# Shaping an antibody against an Acidiplasma HxlR-type protein

The target is an HxlR-type helix-turn-helix domain-containing protein from Acidiplasma, possibly a single domain of it.

Target sequence: MESDKRFQELINQINGKWDLIIVNMLKTGEFHFNELLKNINGITPKALSDSLKKLLAHGIIQKDIKNINPVNIVYKLTEKGNALINPINSLVNWQIQCDKKR

The site combines a helical patch with two strands and their connecting loop.

Starting antibody Fv: VH: QVQLVQSGAEVKKPGSSVKVSCKASGGTISKLYISWVRQAPGQGLEWMGWIHPLLLATNYAQKFQGRVIITADESSNTAYMELNSLKSEDTAVYYCAKDLSPETPNPDFLTGSGLDIWGQGTMVTVSS VL: DIVLTQTPLSLPVSLGDQASISCRSSQSVVASNGETLMHWYLQKPGQSPKLLIYKVSNRASGVPDRFSGSGSGTDFTLKISRVEAEDLGVYFCSQVGNKLQHTFGAGTKLELK

Predicted complex (target, then binder):
């Protein structure tokens, strides 16, 4: 099915435990590696690096160099990554609505 | 203490590629800031590039841009340098070396504090 | 592009001599954090290079105190107060610049007269 195949392609980009958490964190601006590590409870440096690698490879985030000596690296959303914020908000709203029925 | 052990010598034909390995022990490769440096016979040292695997960051010398690929594989604790489109002037000893910085440097800021641990070198000979 | 010019390229000595090696940078090597990223290496025959001095004047672990580094701006010096046989080899200065680009000097061969 075409719609099933497109859903699989979507999930392959963002199915990691931390992937959407990182995207949602970056909605407010640029973050250093250690800022992401500190602000995402329970994430390890390896898990953060692996998720960043995946998000970079799919063009959802990008690296930006703030300084050139010493080198200072931040991560931020691309245009594609920013487009994920509304879908994320819709998922949060779905969760909120489900909790209200209780 | 960190130690770096490189793959053995290679003889290559012009136009081919070489991939030199650099295996770390006493440390985790993803936390190391690794440079690759080469030395042609009887010549000085020439920097090729660096990698910081945890930050997913690389940079290459202009001379090698487009021909060199530096990677790391955490599962084997090994860094790699691949040089493509080999020429006779690429005949050299190739070294990997780690920066003096602590094994867990501040990944927000990368600086060059000197290359304190070097691999033993890998001779690559390019001849027809 | 930063160029490092070492002088002399060959330095014949007798054991016990004082030796002095100069490294001149074509531009400042001071990072935005105020650090001067100028380093010195020794390569003995048949061996990998070894770090001697980092950030102008700091001796690396295990380096004897007869080695000292100094300098500022674009002019840097490595001194050996009393040359020993184990000090023979080729000395390289190195700098680290923008985006952690490394440059090496051409080397100075310290050899017996």
């Amino acid at each position: 099915m075409e719609s099933d195949k497109r859903f699989q392609e979507l999930i392959n980009q963002i199915n990691g435990k931390w992937d959407l958490i990182i995207v949602n964190m970056l909605k407010t601006g640029e973050f250093h590696f250690n800022e992401l590590l500190k602000n995402i409870n329970g994430i390890t440096p390896k898990a953060l690096s692996d998720s960043l690698k995946k998000l970079l490879a799919h063009g959802i985030i990008q690296k930006d160099i703030k300084n050139i000596n010493p080198v200072n690296i931040v991560y931020k959303l691309t245009e594609k990554g920013n487009a994920l914020i509304n879908p994320i908000n819709s998922l949060v709203n779905w969760q909120i609505q489900c909790d209200k029925k209780r | 203490q960190v130690q770096l052990v490189q793959s053995g010598a290679e003889v290559k034909k012009p136009g081919s590629s070489v991939k030199v390995s650099c295996k770390a022990s006493g440390g985790t490769i993803s936390k190391l800031y690794i440079s690759w440096v080469r030395q042609a016979p009887g010549q000085g040292l020439e920097w090729m590039g660096w990698i910081h695997p945890l930050l997913l960051a690389t940079n290459y010398a202009q001379k090698f841009q487009g021909r060199v690929i530096i990677t790391a594989d955490e599962s084997s604790n090994t860094a790699y340098m691949e040089l493509n489109s080999l020429k006779s002037e690429d005949t050299a000893v190739y070294y990997c070396a780690k920066d003096l910085s602590p094994e867990t440097p501040n990944p927000d800021f990368l600086t060059g504090s000197g290359l304190d641990i070097w691999g033993q070198g890998t001779m690559v000979t390019v001849s027809s | 592009d930063i160029v490092l010019t070492q002088t002399p390229l060959s330095l014949p000595v007798s054991l016990g001599d004082q030796a002095s090696i100069s490294c001149r940078s074509s531009q400042s090597v001071v990072a935005s954090n105020g650090e001067t990223l100028m380093h010195w290496y020794l390569q003995k025959p048949g061996q990998s290079p070894k770090l001697l001095i980092y950030k102008v004047s700091n001796r690396a672990s295990g380096v004897p105190d007869r080695f000292s580094g100094s300098g500022s701006g674009t002019d840097f010096t490595l001194k050996i107060s009393r040359v020993e046989a184990e000090d023979l080899g080729v000395y390289f200065c190195s700098q680290v610049g923008n985006k952690l680009q490394h440059t090496f000097g051409a080397g100075t061969k310290l050899e017996l007269k």

H: and L: mark heavy- and light-chain residues, numbered sequentially along each chain; unprefixed residues are the target's. Each design modifies the baseline, the best design so far. All structures and outcomes here are computed, and none is confirmed by experiment.

## The light-chain loops

Problem: What follows from tryptophan in place of L:Lys99 and phenylalanine in place of L:Leu100, in CDR-L3?

Solution: Predicted binding is far weaker. The lysine touches Ile68 and shares a backbone hydrogen bond with it, while the leucine meets Val71. Two large rings may crowd this loop, but the variant has no reliable pose to inspect.

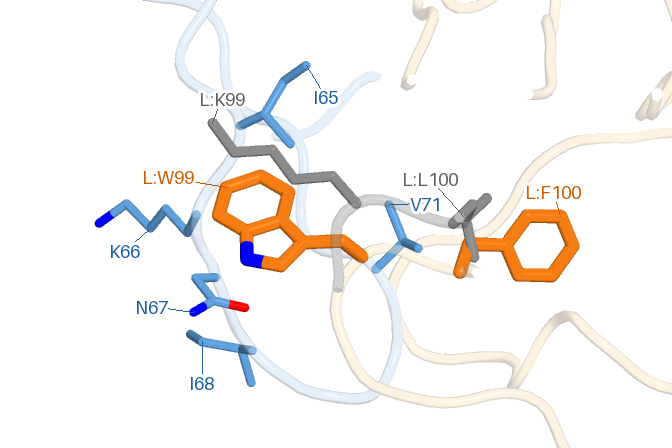
Tryptophan at L:99 and phenylalanine at L:100 near Ile68 and Val71, with old side chains gray, new ones orange and target residues blue. Dashes in these pictures mark polar contacts in a single prediction; some don't hold up in repeat predictions, and the text doesn't count them.

Problem: What about leucine in place of L:Ala31 (CDR-L1) and proline in place of L:Gly97 (CDR-L3)?

Solution: Predicted binding weakens. The alanine rests against Asn69, and the glycine grazes Ile68 and Asn69. Added bulk or a stiffer backbone could interfere, though the new placement is uncertain.

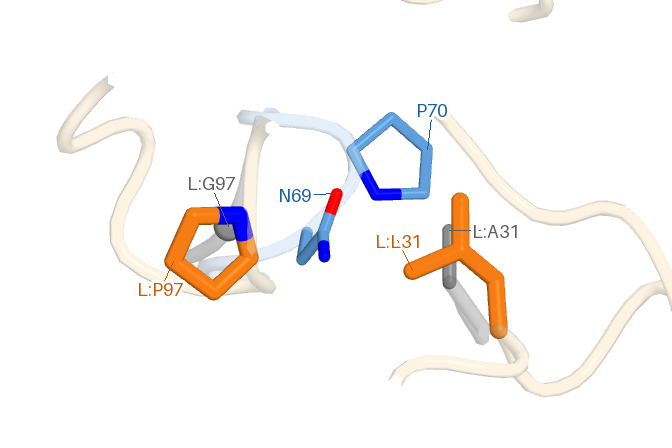
Leucine at L:31 and proline at L:97, overlaid on the baseline pose near Asn69 and Pro70.

## CDR-H2, CDR-H3 and the light chain

Problem: How do isoleucine in place of H:Leu55, asparagine in place of H:Asp108, tryptophan in place of H:Phe109 and isoleucine in place of L:Val96 fare?

Solution: They make predicted binding much weaker. In the baseline, H:Leu55 meets Phe33 and Ile73, H:Asp108 hydrogen-bonds to the backbone of Phe33 and Asn34, H:Phe109 touches Asn72, and L:Val96 brushes Asn69. No dependable pose emerges to single out a cause.

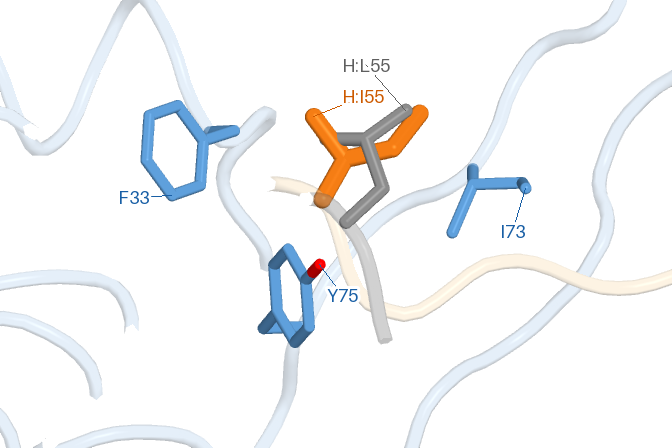
Isoleucine at H:55 beside Phe33, Ile73 and Tyr75.

Problem: What comes of serine in place of H:Thr111 and tyrosine in place of L:Lys99?

Solution: Predicted binding is stronger, and both substitutions enter the baseline. Serine, like threonine, only skims Pro70. Tyrosine keeps the Ile68 contacts and also reaches Ile65, while L:Ser32 gains a hydrogen bond to Asn67. A ring plausibly suits two isoleucines, though the substitutions are not tested separately.

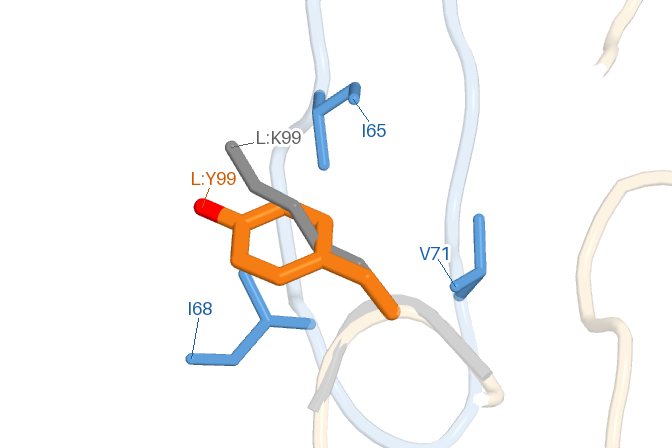
Tyrosine at L:99 with Ile65, Ile68 and Val71.

Problem: What happens with glycine in place of H:Leu56 and phenylalanine in place of H:Pro107?

Solution: Predicted binding becomes far weaker, with no trustworthy pose. The proline touches Asn34; the leucine nestles against Leu52, Lys53 and Leu56. Glycine has no side chain to cover that largely nonpolar surface.

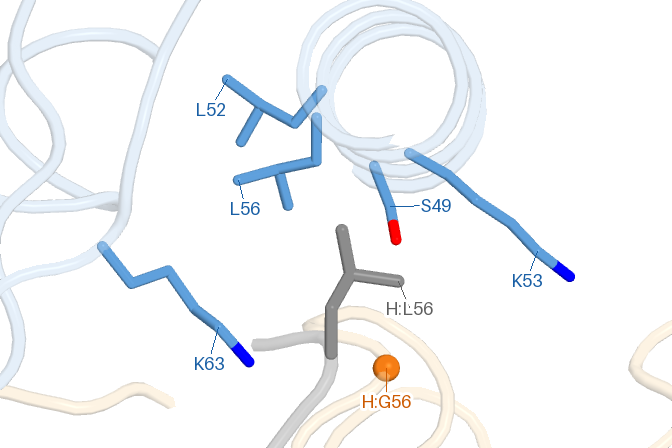
Glycine at H:56, overlaid on the baseline pose near Leu52, Lys53 and Leu56.

Problem: And glycine in place of H:Leu56 with threonine in place of H:Phe109?

Solution: Again predicted binding is much weaker and the placement unresolved. The ring that meets Asn72 is gone, but the shared substitution makes the missing leucine the likelier cause.

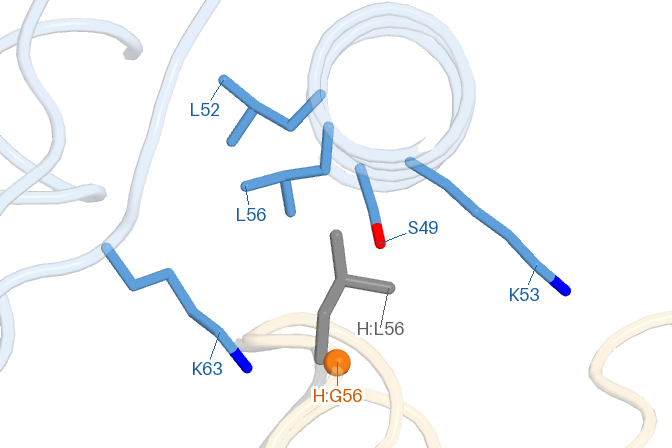
Glycine at H:56 on the baseline pose, facing Ser49, Leu52, Leu56 and Lys63.

Problem: What of phenylalanine in place of L:Asn33, tyrosine in place of L:Leu37, glutamate in place of L:Tyr99 and tryptophan in place of L:Leu100?

Solution: The result is far weaker predicted binding. The originals border Pro70, Asn69, the two isoleucines and Val71, respectively. Three new rings and a charge beside nonpolar residues may be too much, although no firm pose confirms this.

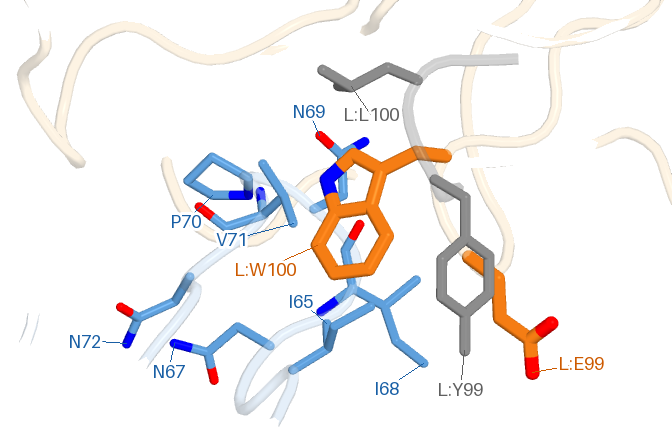
Tryptophan at L:100 and glutamate at L:99 near Ile65, Ile68 and Val71.

## CDR-H2 and the other contact loops

Problem: What is the effect of lysine in place of H:Leu54 and asparagine in place of L:Ser32?

Solution: Predicted binding is much weaker, and the pose is unreliable. The leucine lies against Phe33 and Pro45, an unpromising spot for a charge. The serine hydrogen-bonds to Asn67 and the Asn69 backbone, a network a longer side chain could disturb.

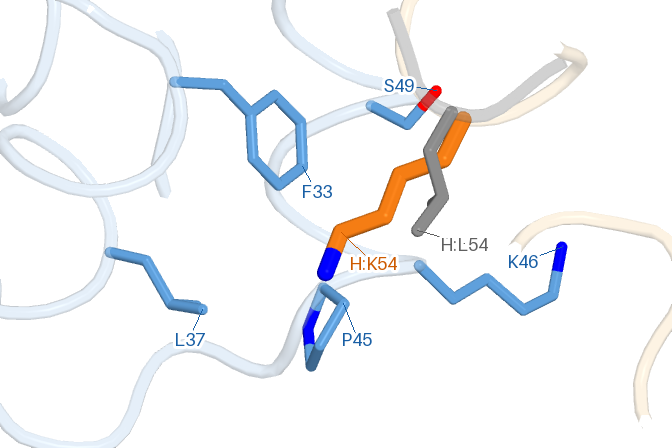
Lysine at H:54, overlaid on the baseline pose near Phe33, Pro45 and Lys46.

Problem: How about proline in place of H:Leu55, tryptophan in place of H:Asp108, phenylalanine in place of H:Leu110 and glycine in place of L:Leu100?

Solution: Together they leave predicted binding far weaker. The baseline has hydrogen bonds from H:55 to Tyr75, H:108 to Asn34 and H:110 to Val71, which L:Leu100 also touches. Any of these could suffer; the pose is too uncertain to tell.

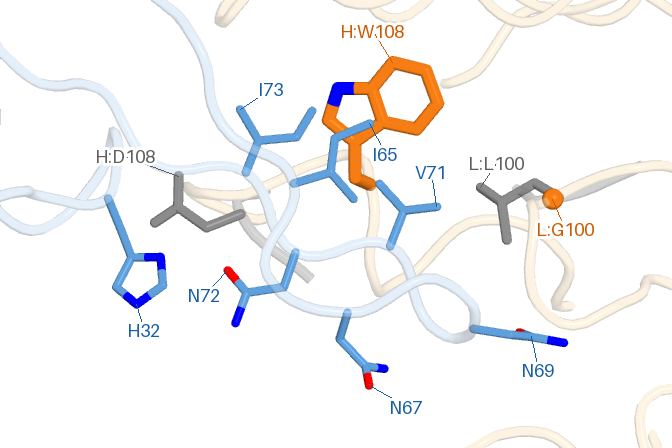
Tryptophan at H:108 and glycine at L:100, overlaid on the baseline pose near His32, Val71 and Asn72.

Problem: What do proline in place of H:Leu54 and arginine in place of L:Ser32 do?

Solution: Predicted binding turns much weaker, without a credible pose. Proline could distort the backbone that bonds to Ser49, and arginine may not fit the serine's niche beside Asn69. These positions change only together, so the blame cannot be divided.

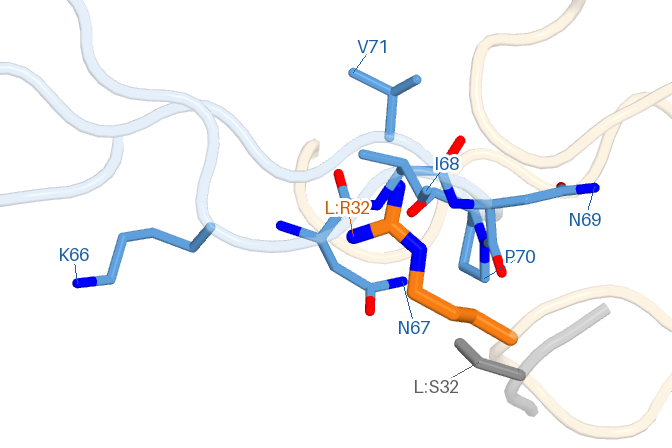
Arginine at L:32, overlaid on the baseline pose near Asn67, Asn69 and Pro70.

Problem: What results from isoleucine in place of H:Leu54 and histidine in place of H:Leu55?

Solution: Far weaker binding is predicted. Both leucines touch Phe33, where different branching or a polar ring may fit poorly, though no settled pose shows it.

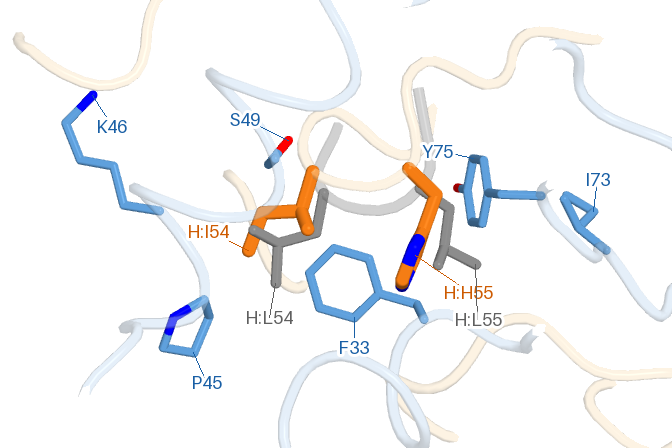
Isoleucine at H:54 and histidine at H:55, overlaid on the baseline pose near Phe33, Pro45 and Tyr75.

Problem: What about isoleucine in place of both H:Leu55 and L:Leu37?

Solution: Predicted binding is much weaker. H:Ile55 retains the Phe33 contact and the backbone bond to Tyr75. However, L:37 loses its faint touch on Asn69, and the backbones of L:Val96 and L:Gly97 lose hydrogen bonds to that residue. Subtle shape changes may thus shift neighbouring loops.

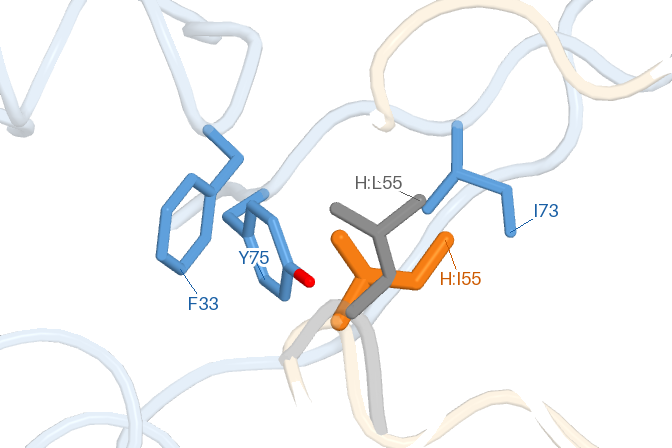
Isoleucine at H:55 with Phe33, Ile73 and Tyr75.

## Around CDR-H3 and CDR-L3

Problem: How do threonine in place of H:Phe109 and threonine in place of L:Gln101 fare?

Solution: Stronger binding is predicted, and the baseline takes both. H:109 trades packing against Asn72 for a backbone hydrogen bond with Val71; neither residue at L:101 makes steady contact. H:Ser111 now meets Pro70, H:Leu54 meets Ser49 and H:Ala57 meets Lys63, although the L:Ser32 bond to Asn67 and L:Tyr99 packing on Ile68 lapse. The smaller residue may let CDR-H3 settle closer.

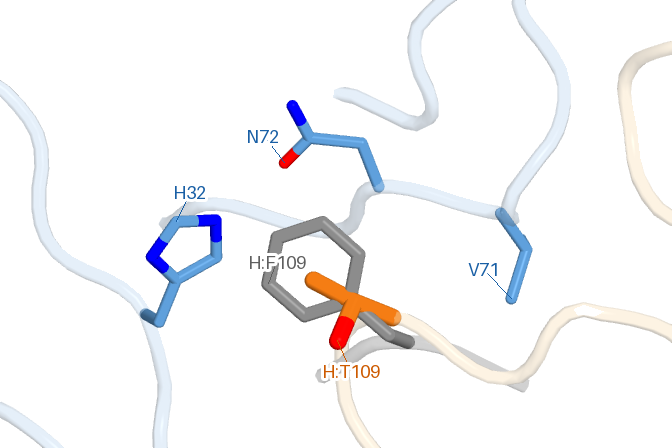
Threonine at H:109 near His32, Val71 and Asn72.

Problem: What follows from leucine in place of H:Ala57 and glutamate in place of L:Asn98?

Solution: Predicted binding is far weaker. Leucine keeps Lys63 and adds Ile73, but glutamate retains only Ile68, losing the asparagine's hydrogen bonds to Asn67 and Asn69. Contacts alone cannot say which substitution is responsible.

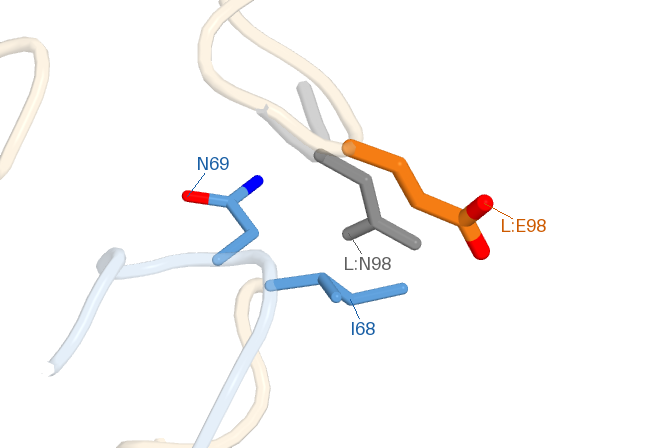
Glutamate at L:98 near Ile68 and Asn69, with the baseline overlaid on the new pose.

Problem: What comes of asparagine in place of H:Pro53 and phenylalanine in place of H:Pro107?

Solution: Predicted binding is essentially unchanged, so the baseline stands. H:53 still only grazes Ser49. Where proline brushes Asn34, phenylalanine packs against it and Phe33, but H:Asp108 loses its Phe33 contact and exchanges a backbone bond with Ile73 for one with Asn72. Gains and losses seem to cancel.

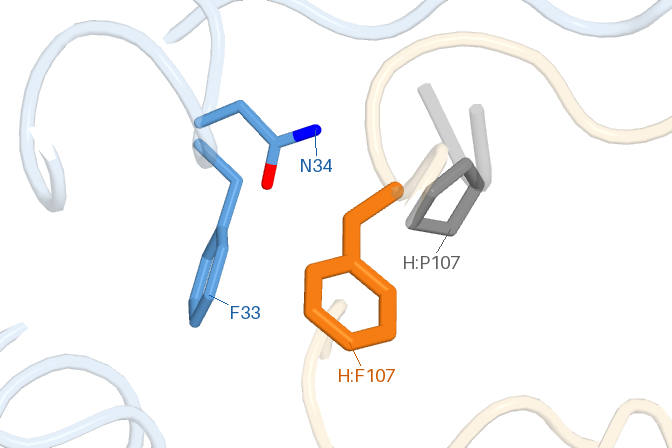
Phenylalanine at H:107 beside Phe33 and Asn34.

Problem: What happens with tyrosine in place of H:Lys31, phenylalanine in place of both H:Pro107 and L:Ala60, and glutamate in place of L:Asn98?

Solution: Predicted binding strengthens, and all four are kept. In CDR-H1, tyrosine reaches Pro45, where lysine has no steady contact. Neither phenylalanine holds the target, but H:Pro105 now meets Phe33 and Leu37, while H:Asn106 loses its bond to Asn34. New nonpolar packing may explain the gain. Glutamate again sheds the asparagine's hydrogen bonds, so that loss is evidently tolerable here, casting suspicion on the earlier H:Leu57.

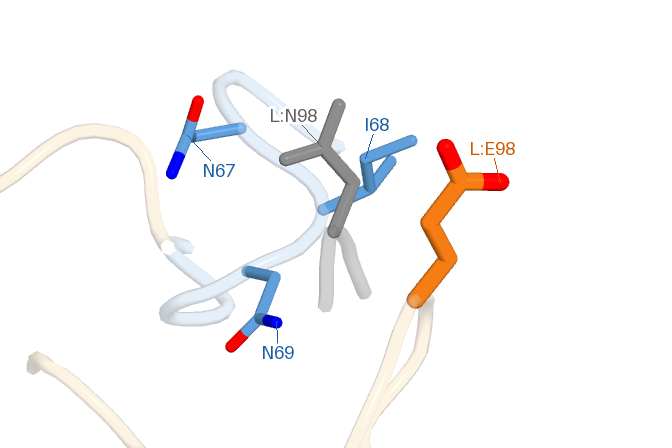
Glutamate at L:98 with Asn67, Ile68 and Asn69.

## The whole interface

This last design is the best overall, with a confidently modelled interface and far stronger predicted binding than the start.

Its sequence: VH: QVQLVQSGAEVKKPGSSVKVSCKASGGTISYLYISWVRQAPGQGLEWMGWIHPLLLATNYAQKFQGRVIITADESSNTAYMELNSLKSEDTAVYYCAKDLSPETPNFDTLSGSGLDIWGQGTMVTVSS VL: DIVLTQTPLSLPVSLGDQASISCRSSQSVVASNGETLMHWYLQKPGQSPKLLIYKVSNRFSGVPDRFSGSGSGTDFTLKISRVEAEDLGVYFCSQVGEYLTHTFGAGTKLELK

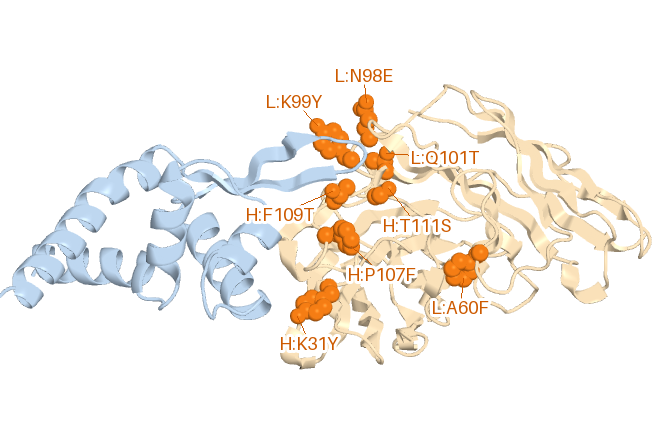
The final complex, with the target pale blue, the binder pale orange and side chains that differ from the start as orange spheres.

On the helical patch, the predictions favor leucines at H:54, H:55 and H:56, covering Phe33, Pro45, Leu52 and Leu56 while their backbones bond to Ser49, Tyr75 and Lys63. H:Tyr31 and H:Pro105 extend the nonpolar cover, H:Asp108 bonds to the Asn34 backbone, and framework H:Glu74 forms a salt bridge with Lys46.

Along the strands and loop, they favor small polar residues at L:32 and H:109, tyrosine at L:99 against Ile65 and Ile68, leucine at L:100 against Val71, and backbone hydrogen bonds to Ile68, Asn69 and Val71.

They disfavor designs that replace the CDR-H2 leucines, even with isoleucine, or add bulk at L:31, L:32, L:33 or L:100. Because every design combines substitutions, these preferences are inferences about individual positions.